Biochemist: The target is a pyridoxamine 5'-phosphate oxidase family protein from Syntrophomonadaceae.

Target sequence: MDEILKILRDNGVFFVATTDGNAGRVRPFGFAEIYDGRLFFFTGKDKEVYQQLIARPDCEICSCSPTGQWLRVRGRAVFDESREIKKKIFASMPNLLNLYKQGEDDPRGAAFYLENPEAVLMDMQGNFRKFDI

Starting nanobody, numbered sequentially along its chain: QVQLQESGGGLVQAGGSLRLSCAKSGRGFIVYGMGWFRQAPGKEREFVAAIWVRSGITNYADSVKGRFTILRDKGMNTAYLQMNSLEPEDTAVYYCAADTVDLQNNELSAFWGQGTQVTVSS

Here is the predicted structure of the unmutated complex.
Amino acid sequence: MDEILKILRDNGVFFVATTDGNAGRVRPFGFAEIYDGRLFFFTGKDKEVYQQLIARPDCEICSCSPTGQWLRVRGRAVFDESREIKKKIFASMPNLLNLYKQGEDDPRGAAFYLENPEAVLMDMQGNFRKFDI
Amino acid sequence: QVQLQESGGGLVQAGGSLRLSCAKSGRGFIVYGMGWFRQAPGKEREFVAAIWVRSGITNYADSVKGRFTILRDKGMNTAYLQMNSLEPEDTAVYYCAADTVDLQNNELSAFWGQGTQVTVSS
């Protein structure tokens, strides 16, 4: 799990794919952190991605490095309404307070982790690695 | 919105050194990459150097390898371009650029500074 987080943070941006009815949707994310052995992400309840994950929690994340490696992480989104998790998130990324001004008490904040995650890393030379998580 | 402010440009003799700075400000964005581009009169803007701000991985144009170094400070609010062994051909307006994630709209955005003039005399 720690190695997956390092890849996501080093790349600085990753893309989250979701389902919207019969359509695929994708958008960039920039926050990930490990809390209690789980890989957490953050979004807002006013966002389309939130509605899409509530309707269908299956999702996949992709991140590409500047050196031609790409990481894919798939799983099921589980939203955690815990005030303690949100408190940790805002402590880790204070810049989020510029959007969610009430911090852990902001009703728009939505933290989630991936249940049953599967992660693979590939490169342009045909190397393939499945993470044991 | 992200705002980029370049400084450190000026006139320098060939063989000399100059350090450019680019300070970023703004809210609601994650900056994942910063870089420098340059444009000489009558030419297209060309890539000079880039850094992935969290990993520190760098990339350079062939024409500046070994002479220029891109750096970032610990606060990740400032990127630098250390330019050594300057040549007259390095004369250009140097632009700072930032690649960002817009946290509010879940979009990618690129921001550019206004540029700073570097002139290398013989």

Structural biologist: Every structure and binding outcome discussed here is computed, not measured.

Biochemist: What does Y32L do?

Structural biologist: This candidate is expected to be a much weaker binder. The nanobody's Tyr32, in CDR1, rests against the target's loop residues Gly12 and Val13, and with leucine the prediction cannot place the binder reliably. Glycine leaves backbone exposed, which a flat ring may cover better than a branched side chain.

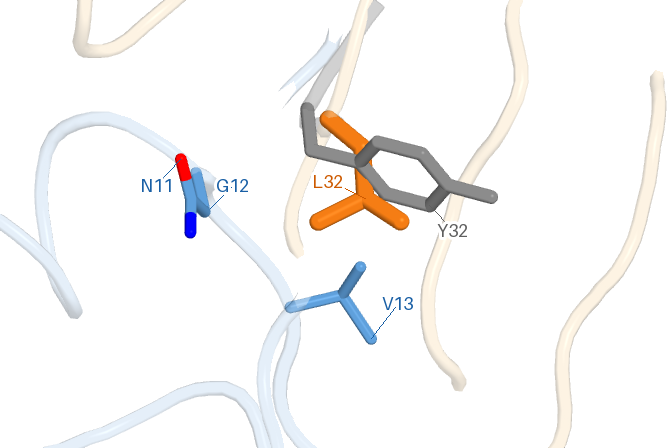
Y32L overlaid on the baseline pose near target Gly12 and Val13, with the old side chain gray, the new one orange and target residues blue. In every panel, a dashed line is a polar contact in that particular model; the text goes by what most predictions agree on, which may be fewer bonds.

Biochemist: And Y32W/W52L?

Structural biologist: The expectation is a weaker binder. In the baseline, Trp52 of CDR2 touches the target's Asn11 and Pro66, but this candidate's placement is uncertain. One ring grows and another disappears, so either mutation could be responsible.

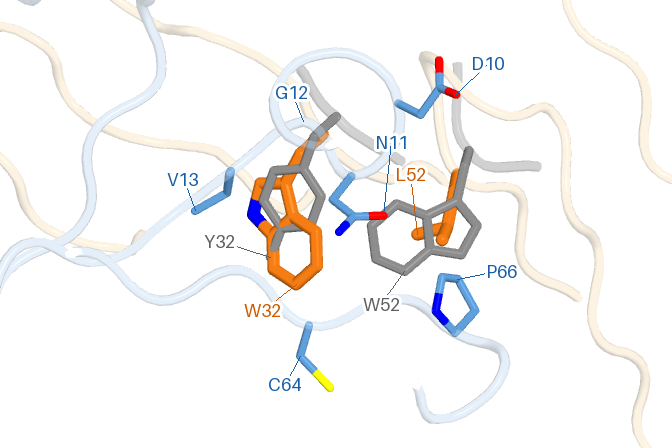
Y32W/W52L near target Asn11, Gly12, Val13 and Pro66.

Biochemist: How does I57F fare?

Structural biologist: It is expected to bind about as well as the baseline, so it is not kept. Ile57 in CDR2 contacts the target's Pro66, and phenylalanine reaches Thr67 too. That loop accommodates a ring, but the extra contact brings no clear gain.

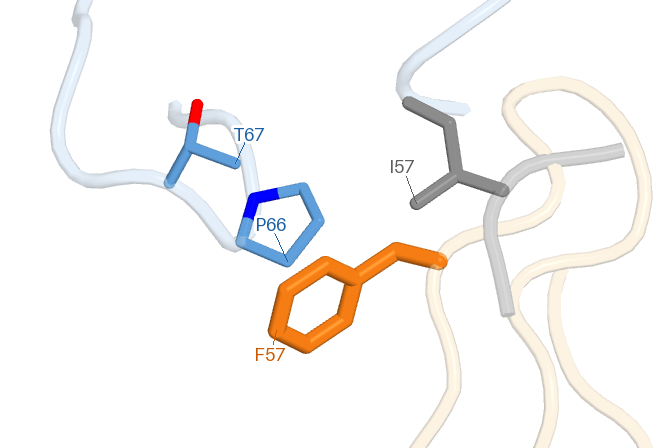
I57F beside target Pro66 and Thr67.

Biochemist: What about S55R?

Structural biologist: A much weaker binder is expected. Ser55 in CDR2 sits against the target's helical Asp10, and with arginine no dependable arrangement emerges. Opposite charges might seem a good match, but the target's Arg9 is adjacent, and a long, positive side chain may be crowded or repelled.

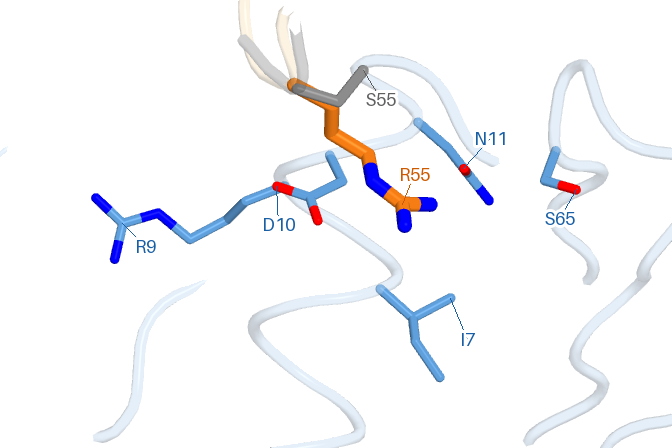
S55R overlaid on the baseline pose near target Arg9, Asp10 and Asn11.

Biochemist: What comes of Y32D/N106S?

Structural biologist: That pair is expected to give a much weaker binder. The baseline's Asn106, in CDR3, touches the target's Arg27 and hydrogen-bonds to the backbone of its Pro28. The candidate cannot be positioned with confidence. Serine may be too short, or losing the Tyr32 ring may be enough.

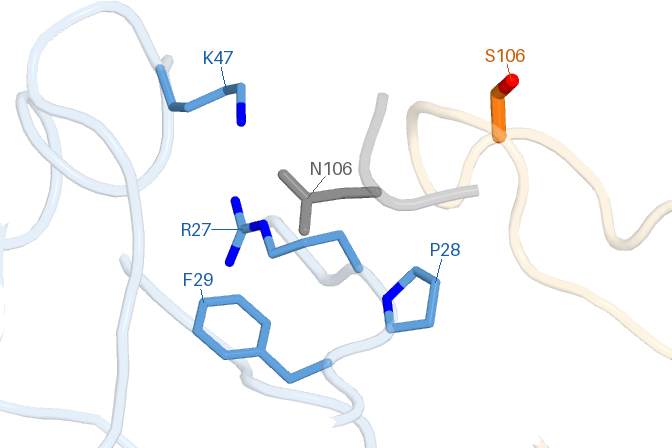
N106S overlaid on the baseline pose near target Arg27, Pro28 and Lys47.

Biochemist: And N106D?

Structural biologist: It is expected to be a much stronger binder and becomes the baseline. Asp106 gives up the hydrogen bond to the target's Pro28, stays against its Arg27 and forms a salt bridge with its Lys47. Aspartate is nearly the size of asparagine, so the gain probably comes from bringing negative charge to these positive residues.

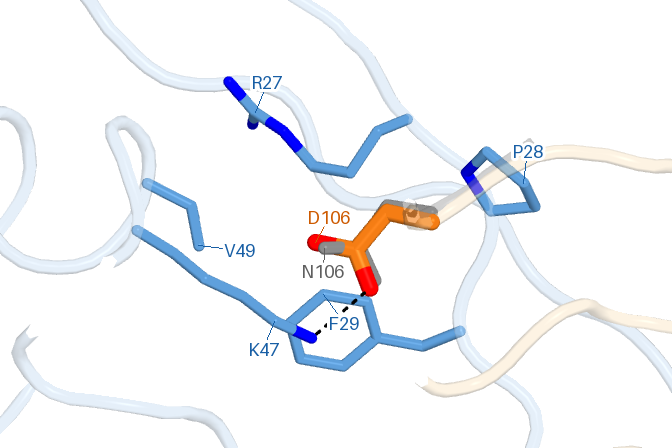
N106D among target Arg27, Pro28 and Lys47.

Biochemist: What happens with R54N/N105R?

Structural biologist: This candidate is expected to be a stronger binder, and both mutations carry forward. Arg54 in CDR2 puts a positive charge near the target's Arg9. Asn54 removes that, keeps contact with Arg9 and Asp10, and hydrogen-bonds to the Arg9 backbone. The binder's position 105 has no consistent target contact before or after. Relieved repulsion is plausible, though neither mutation is tested alone.

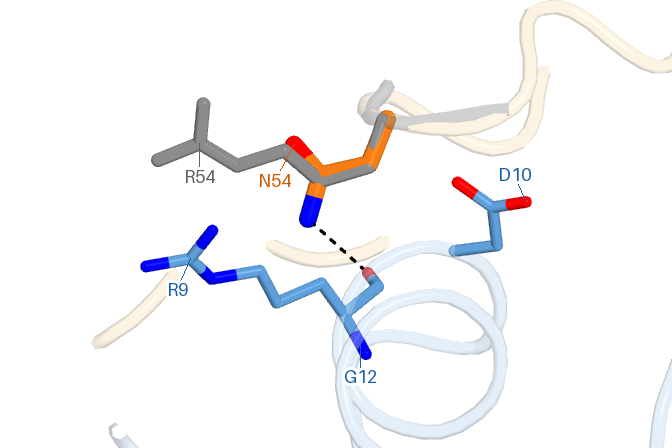
R54N beside target Arg9 and Asp10.

Biochemist: How about F29N/I57E/L103M/D106Q?

Structural biologist: Together they are expected to make a much weaker binder. The binder's Gln106 hydrogen-bonds to the target's Thr43 but loses the Lys47 salt bridge. Met103 in CDR3 meets the target's Leu96 and Leu99, without the backbone bond Leu103 makes to Lys47. In CDR1, Gly28 and position 29 lose their backbone bonds to the target's Asn95, while Glu57 in CDR2 still touches Pro66. The new contacts seem not to offset the lost ones.

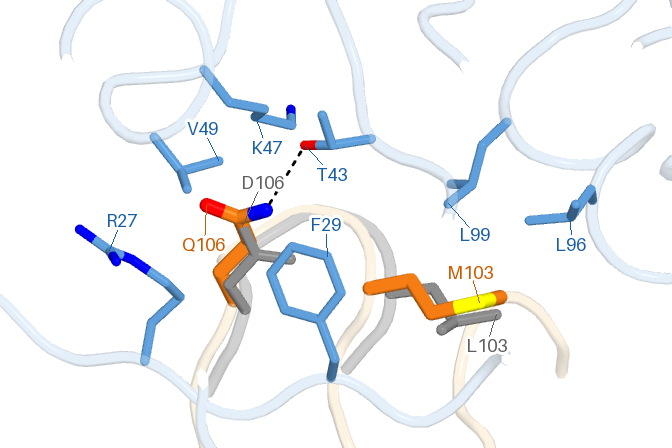
D106Q and L103M near target Arg27, Thr43, Lys47, Leu96 and Leu99.

Biochemist: What does Y32L/I57L give?

Structural biologist: A much weaker binder is expected, with no trustworthy placement to show whether the contacts with target Gly12, Val13 and Pro66 survive. Y32L alone has a similar effect on the starting design, making it the likelier cause.

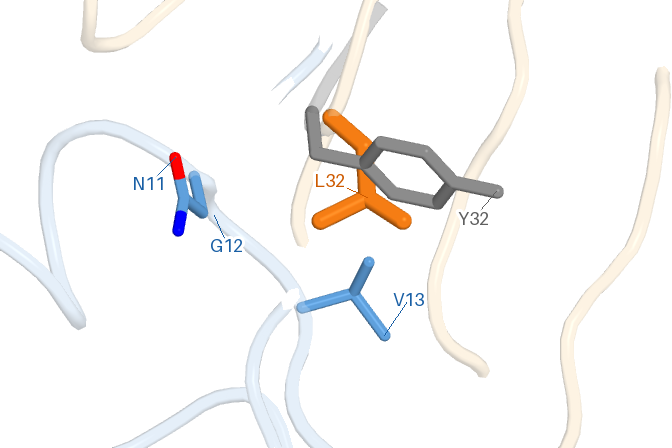
Y32L overlaid on the baseline pose near target Asn11, Gly12 and Val13.

Biochemist: And F29Y?

Structural biologist: Expected binding is essentially unchanged, and the baseline stays. The binder's Phe29 and Tyr29 both hydrogen-bond to the target's Asn95 through their backbone, which probably explains why an added hydroxyl matters little.

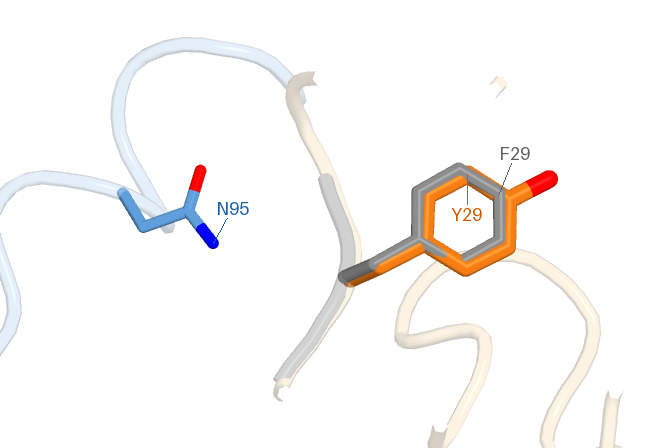
F29Y beside target Asn95.

Biochemist: What is the result for N54Q/D106G?

Structural biologist: It is expected to be a much weaker binder, and its position on the target is unresolved. Gly106 has no side chain to pair with the target's Lys47, and the longer Gln54 may miss the backbone of target Arg9. Their effects cannot be separated.

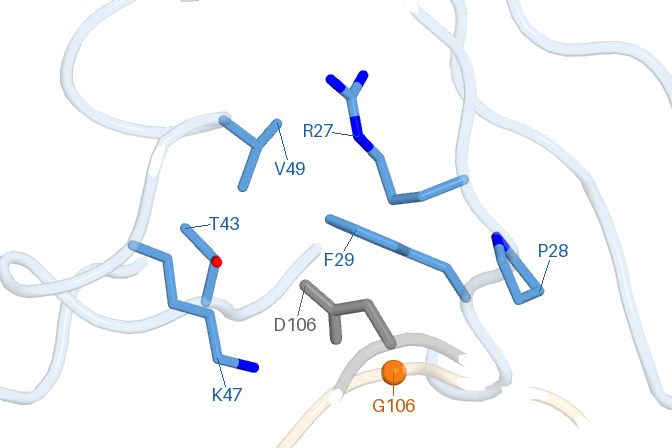
D106G overlaid on the baseline pose near target Arg27, Thr43 and Lys47.

Biochemist: What about L103T?

Structural biologist: Here the expectation is a much weaker binder, with no reliable docking. The binder's Leu103 bonds to the target's Lys47 through its backbone, which threonine also has, so the contacts do not explain this. Branching close to the backbone might alter the shape of CDR3.

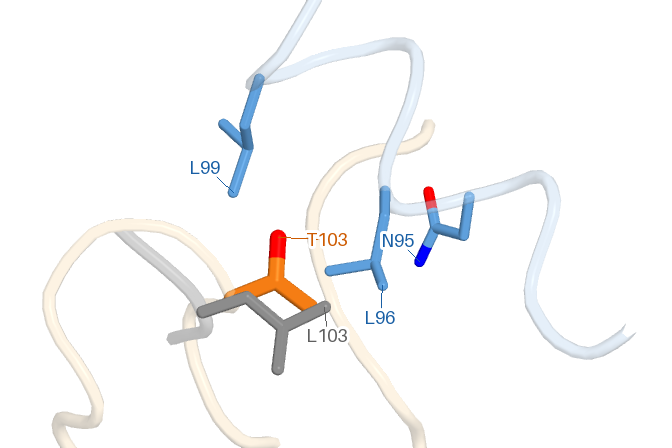
L103T overlaid on the baseline pose near target Asn95, Leu96 and Leu99.

Biochemist: How does I30L/G33R/I57F/V101I come out?

Structural biologist: It is expected to be a stronger binder, and all of these mutations enter the baseline. Leu30 in CDR1 keeps isoleucine's contacts with the target's Gly30 and Met93. Ile101 in CDR3 stays on the target's Val13 and Pro28 but leaves its Phe29. The binder's Phe57 adds Thr67, its Asn54 loses Asp10, and its Arg33, like the glycine it replaces, makes no lasting contact. Better hydrophobic fit is possible, but no single mutation can take the credit, and I57F alone is neutral in the starting design.

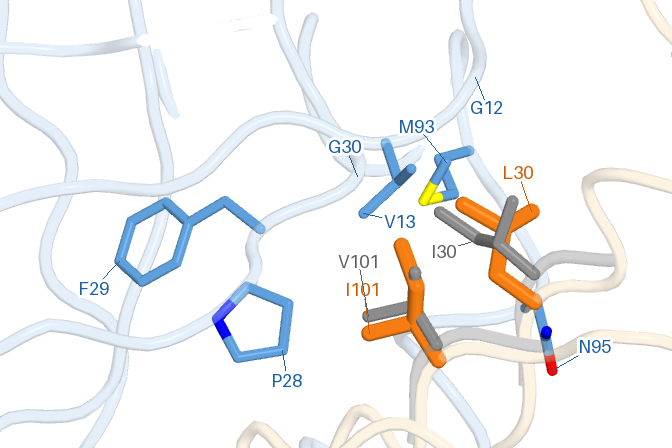
V101I and I30L near target Val13, Pro28, Phe29, Gly30 and Met93.

Biochemist: And W52R/N54P?

Structural biologist: A much weaker binder is expected. The binder's Arg52 keeps tryptophan's contact with the target's Pro66 and adds a hydrogen bond to the Asn11 backbone, but Pro54, unable to donate a hydrogen bond, only grazes Arg9. The binder's Phe57 also leaves Thr67, and its Gly28 and Gln104 lose backbone bonds to Asn95 and Lys47. Disturbing CDR2 seems to loosen the other loops too.

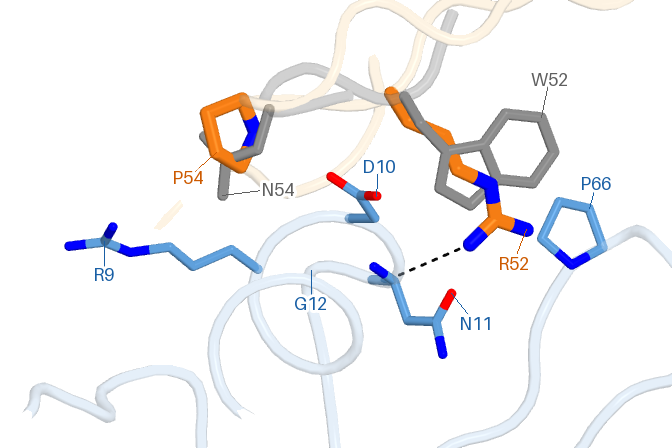
W52R/N54P near target Arg9, Asn11 and Pro66.

Biochemist: What does Y32T/L108M do?

Structural biologist: This candidate is expected to be a weaker binder. Thr32 still touches the target's Gly12 but no longer Val13. Met108 in CDR3 keeps leucine's contacts with the target's strand residues Phe15 and Pro28, and the binder's Leu103 gains one with Met93. Losing the ring is the likelier cost, in line with the other candidates lacking Tyr32.

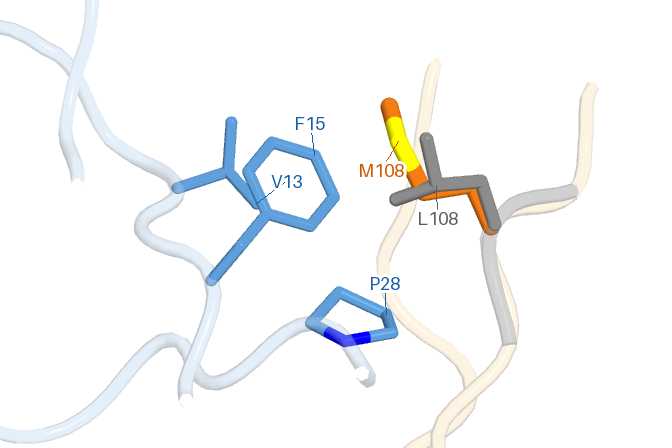
L108M beside target Val13, Phe15 and Pro28.

Biochemist: How about S55K/L108V?

Structural biologist: The pair is expected to yield a much weaker binder. The binder's Lys55 still touches the target's Asp10 but lies near the like charge of its Lys6. The shorter Val108 retains target Phe15 and Pro28, while the binder's Gly28 and Gln104 lose their backbone bonds to Asn95 and Lys47. Repulsion would fit the S55R result, though valine may contribute.

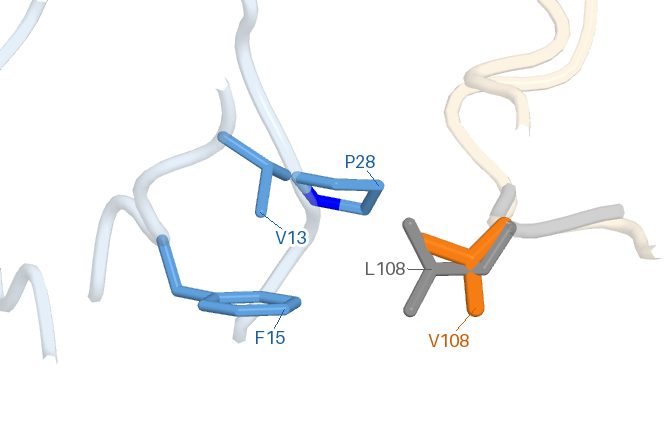
L108V beside target Val13, Phe15 and Pro28.

Biochemist: And L30Y/F57N/L103G/D106E?

Structural biologist: It is expected to be a much weaker binder, and it shifts on the target. The binder's Tyr30 leaves Met93, hydrogen-bonds to the backbone of target Gly30 and touches Asn95, Leu96 and Leu99. Its Asn57 trades Pro66 and Thr67 for a hydrogen bond to Asp10, and its Trp52 also leaves Pro66. The binder's Gly28 and Phe29 lose their bonds to Asn95, though Val31 gains one and Gly28 bonds to target Asn98 instead.

In CDR3, Gly103 keeps the backbone bond to the target's Lys47, but Glu106 loses the salt bridge and touches only Arg27. Keeping the charge is apparently not enough when reach and orientation change.

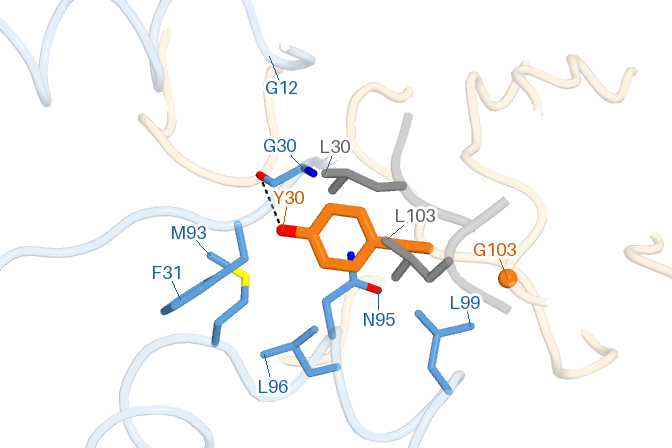
L30Y and L103G near target Gly30, Met93, Asn95, Leu96 and Leu99.

Biochemist: Which design is best overall?

Structural biologist: The one carrying I30L/G33R/R54N/I57F/V101I/N105R/N106D. It is expected to be a much stronger binder than the start, and its interface is predicted with confidence.

Final sequence: QVQLQESGGGLVQAGGSLRLSCAKSGRGFLVYRMGWFRQAPGKEREFVAAIWVNSGFTNYADSVKGRFTILRDKGMNTAYLQMNSLEPEDTAVYYCAADTIDLQRDELSAFWGQGTQVTVSS

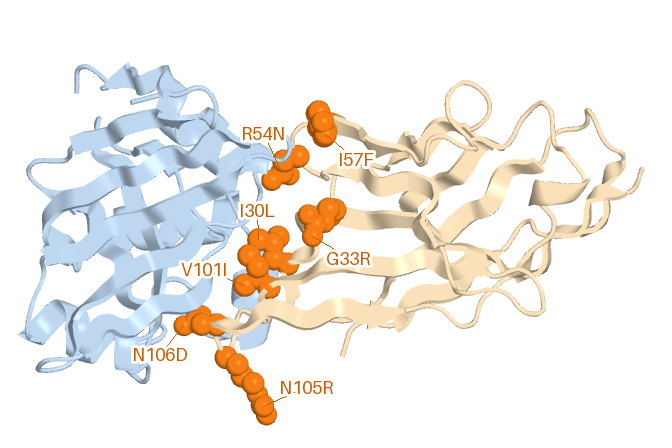
The final complex, with the target pale blue, the binder pale orange and side chains that differ from the start as orange spheres.

Biochemist: So what does this target want from a binder?

Structural biologist: The predictions most clearly favor a short acidic side chain at binder position 106, beside the target's Arg27 and Lys47. They also favor tyrosine at 32 over the target's Gly12 and Val13, and, less directly, neutral polar residues at 54 and 55, asparagine and serine, against its Arg9 and Asp10.

Hydrophobic side chains complete the modelled interface: the binder's Leu30 on Gly30 and Met93, Ile101 and Leu108 around Val13, Phe15 and Pro28, and Trp52 and Phe57 on Pro66. The binder's Arg27 rests on target Asn98. Backbone hydrogen bonds tie binder positions 28 and 29 to Asn95, and 103 and 104 to Lys47, so loop shape probably matters too.

The predictions argue against replacing the binder's Tyr32 or Asp106, putting long, positive side chains at 55 and probably 54, or placing threonine at 103. They also give little reward for new contacts made at the expense of the salt bridge or those backbone bonds.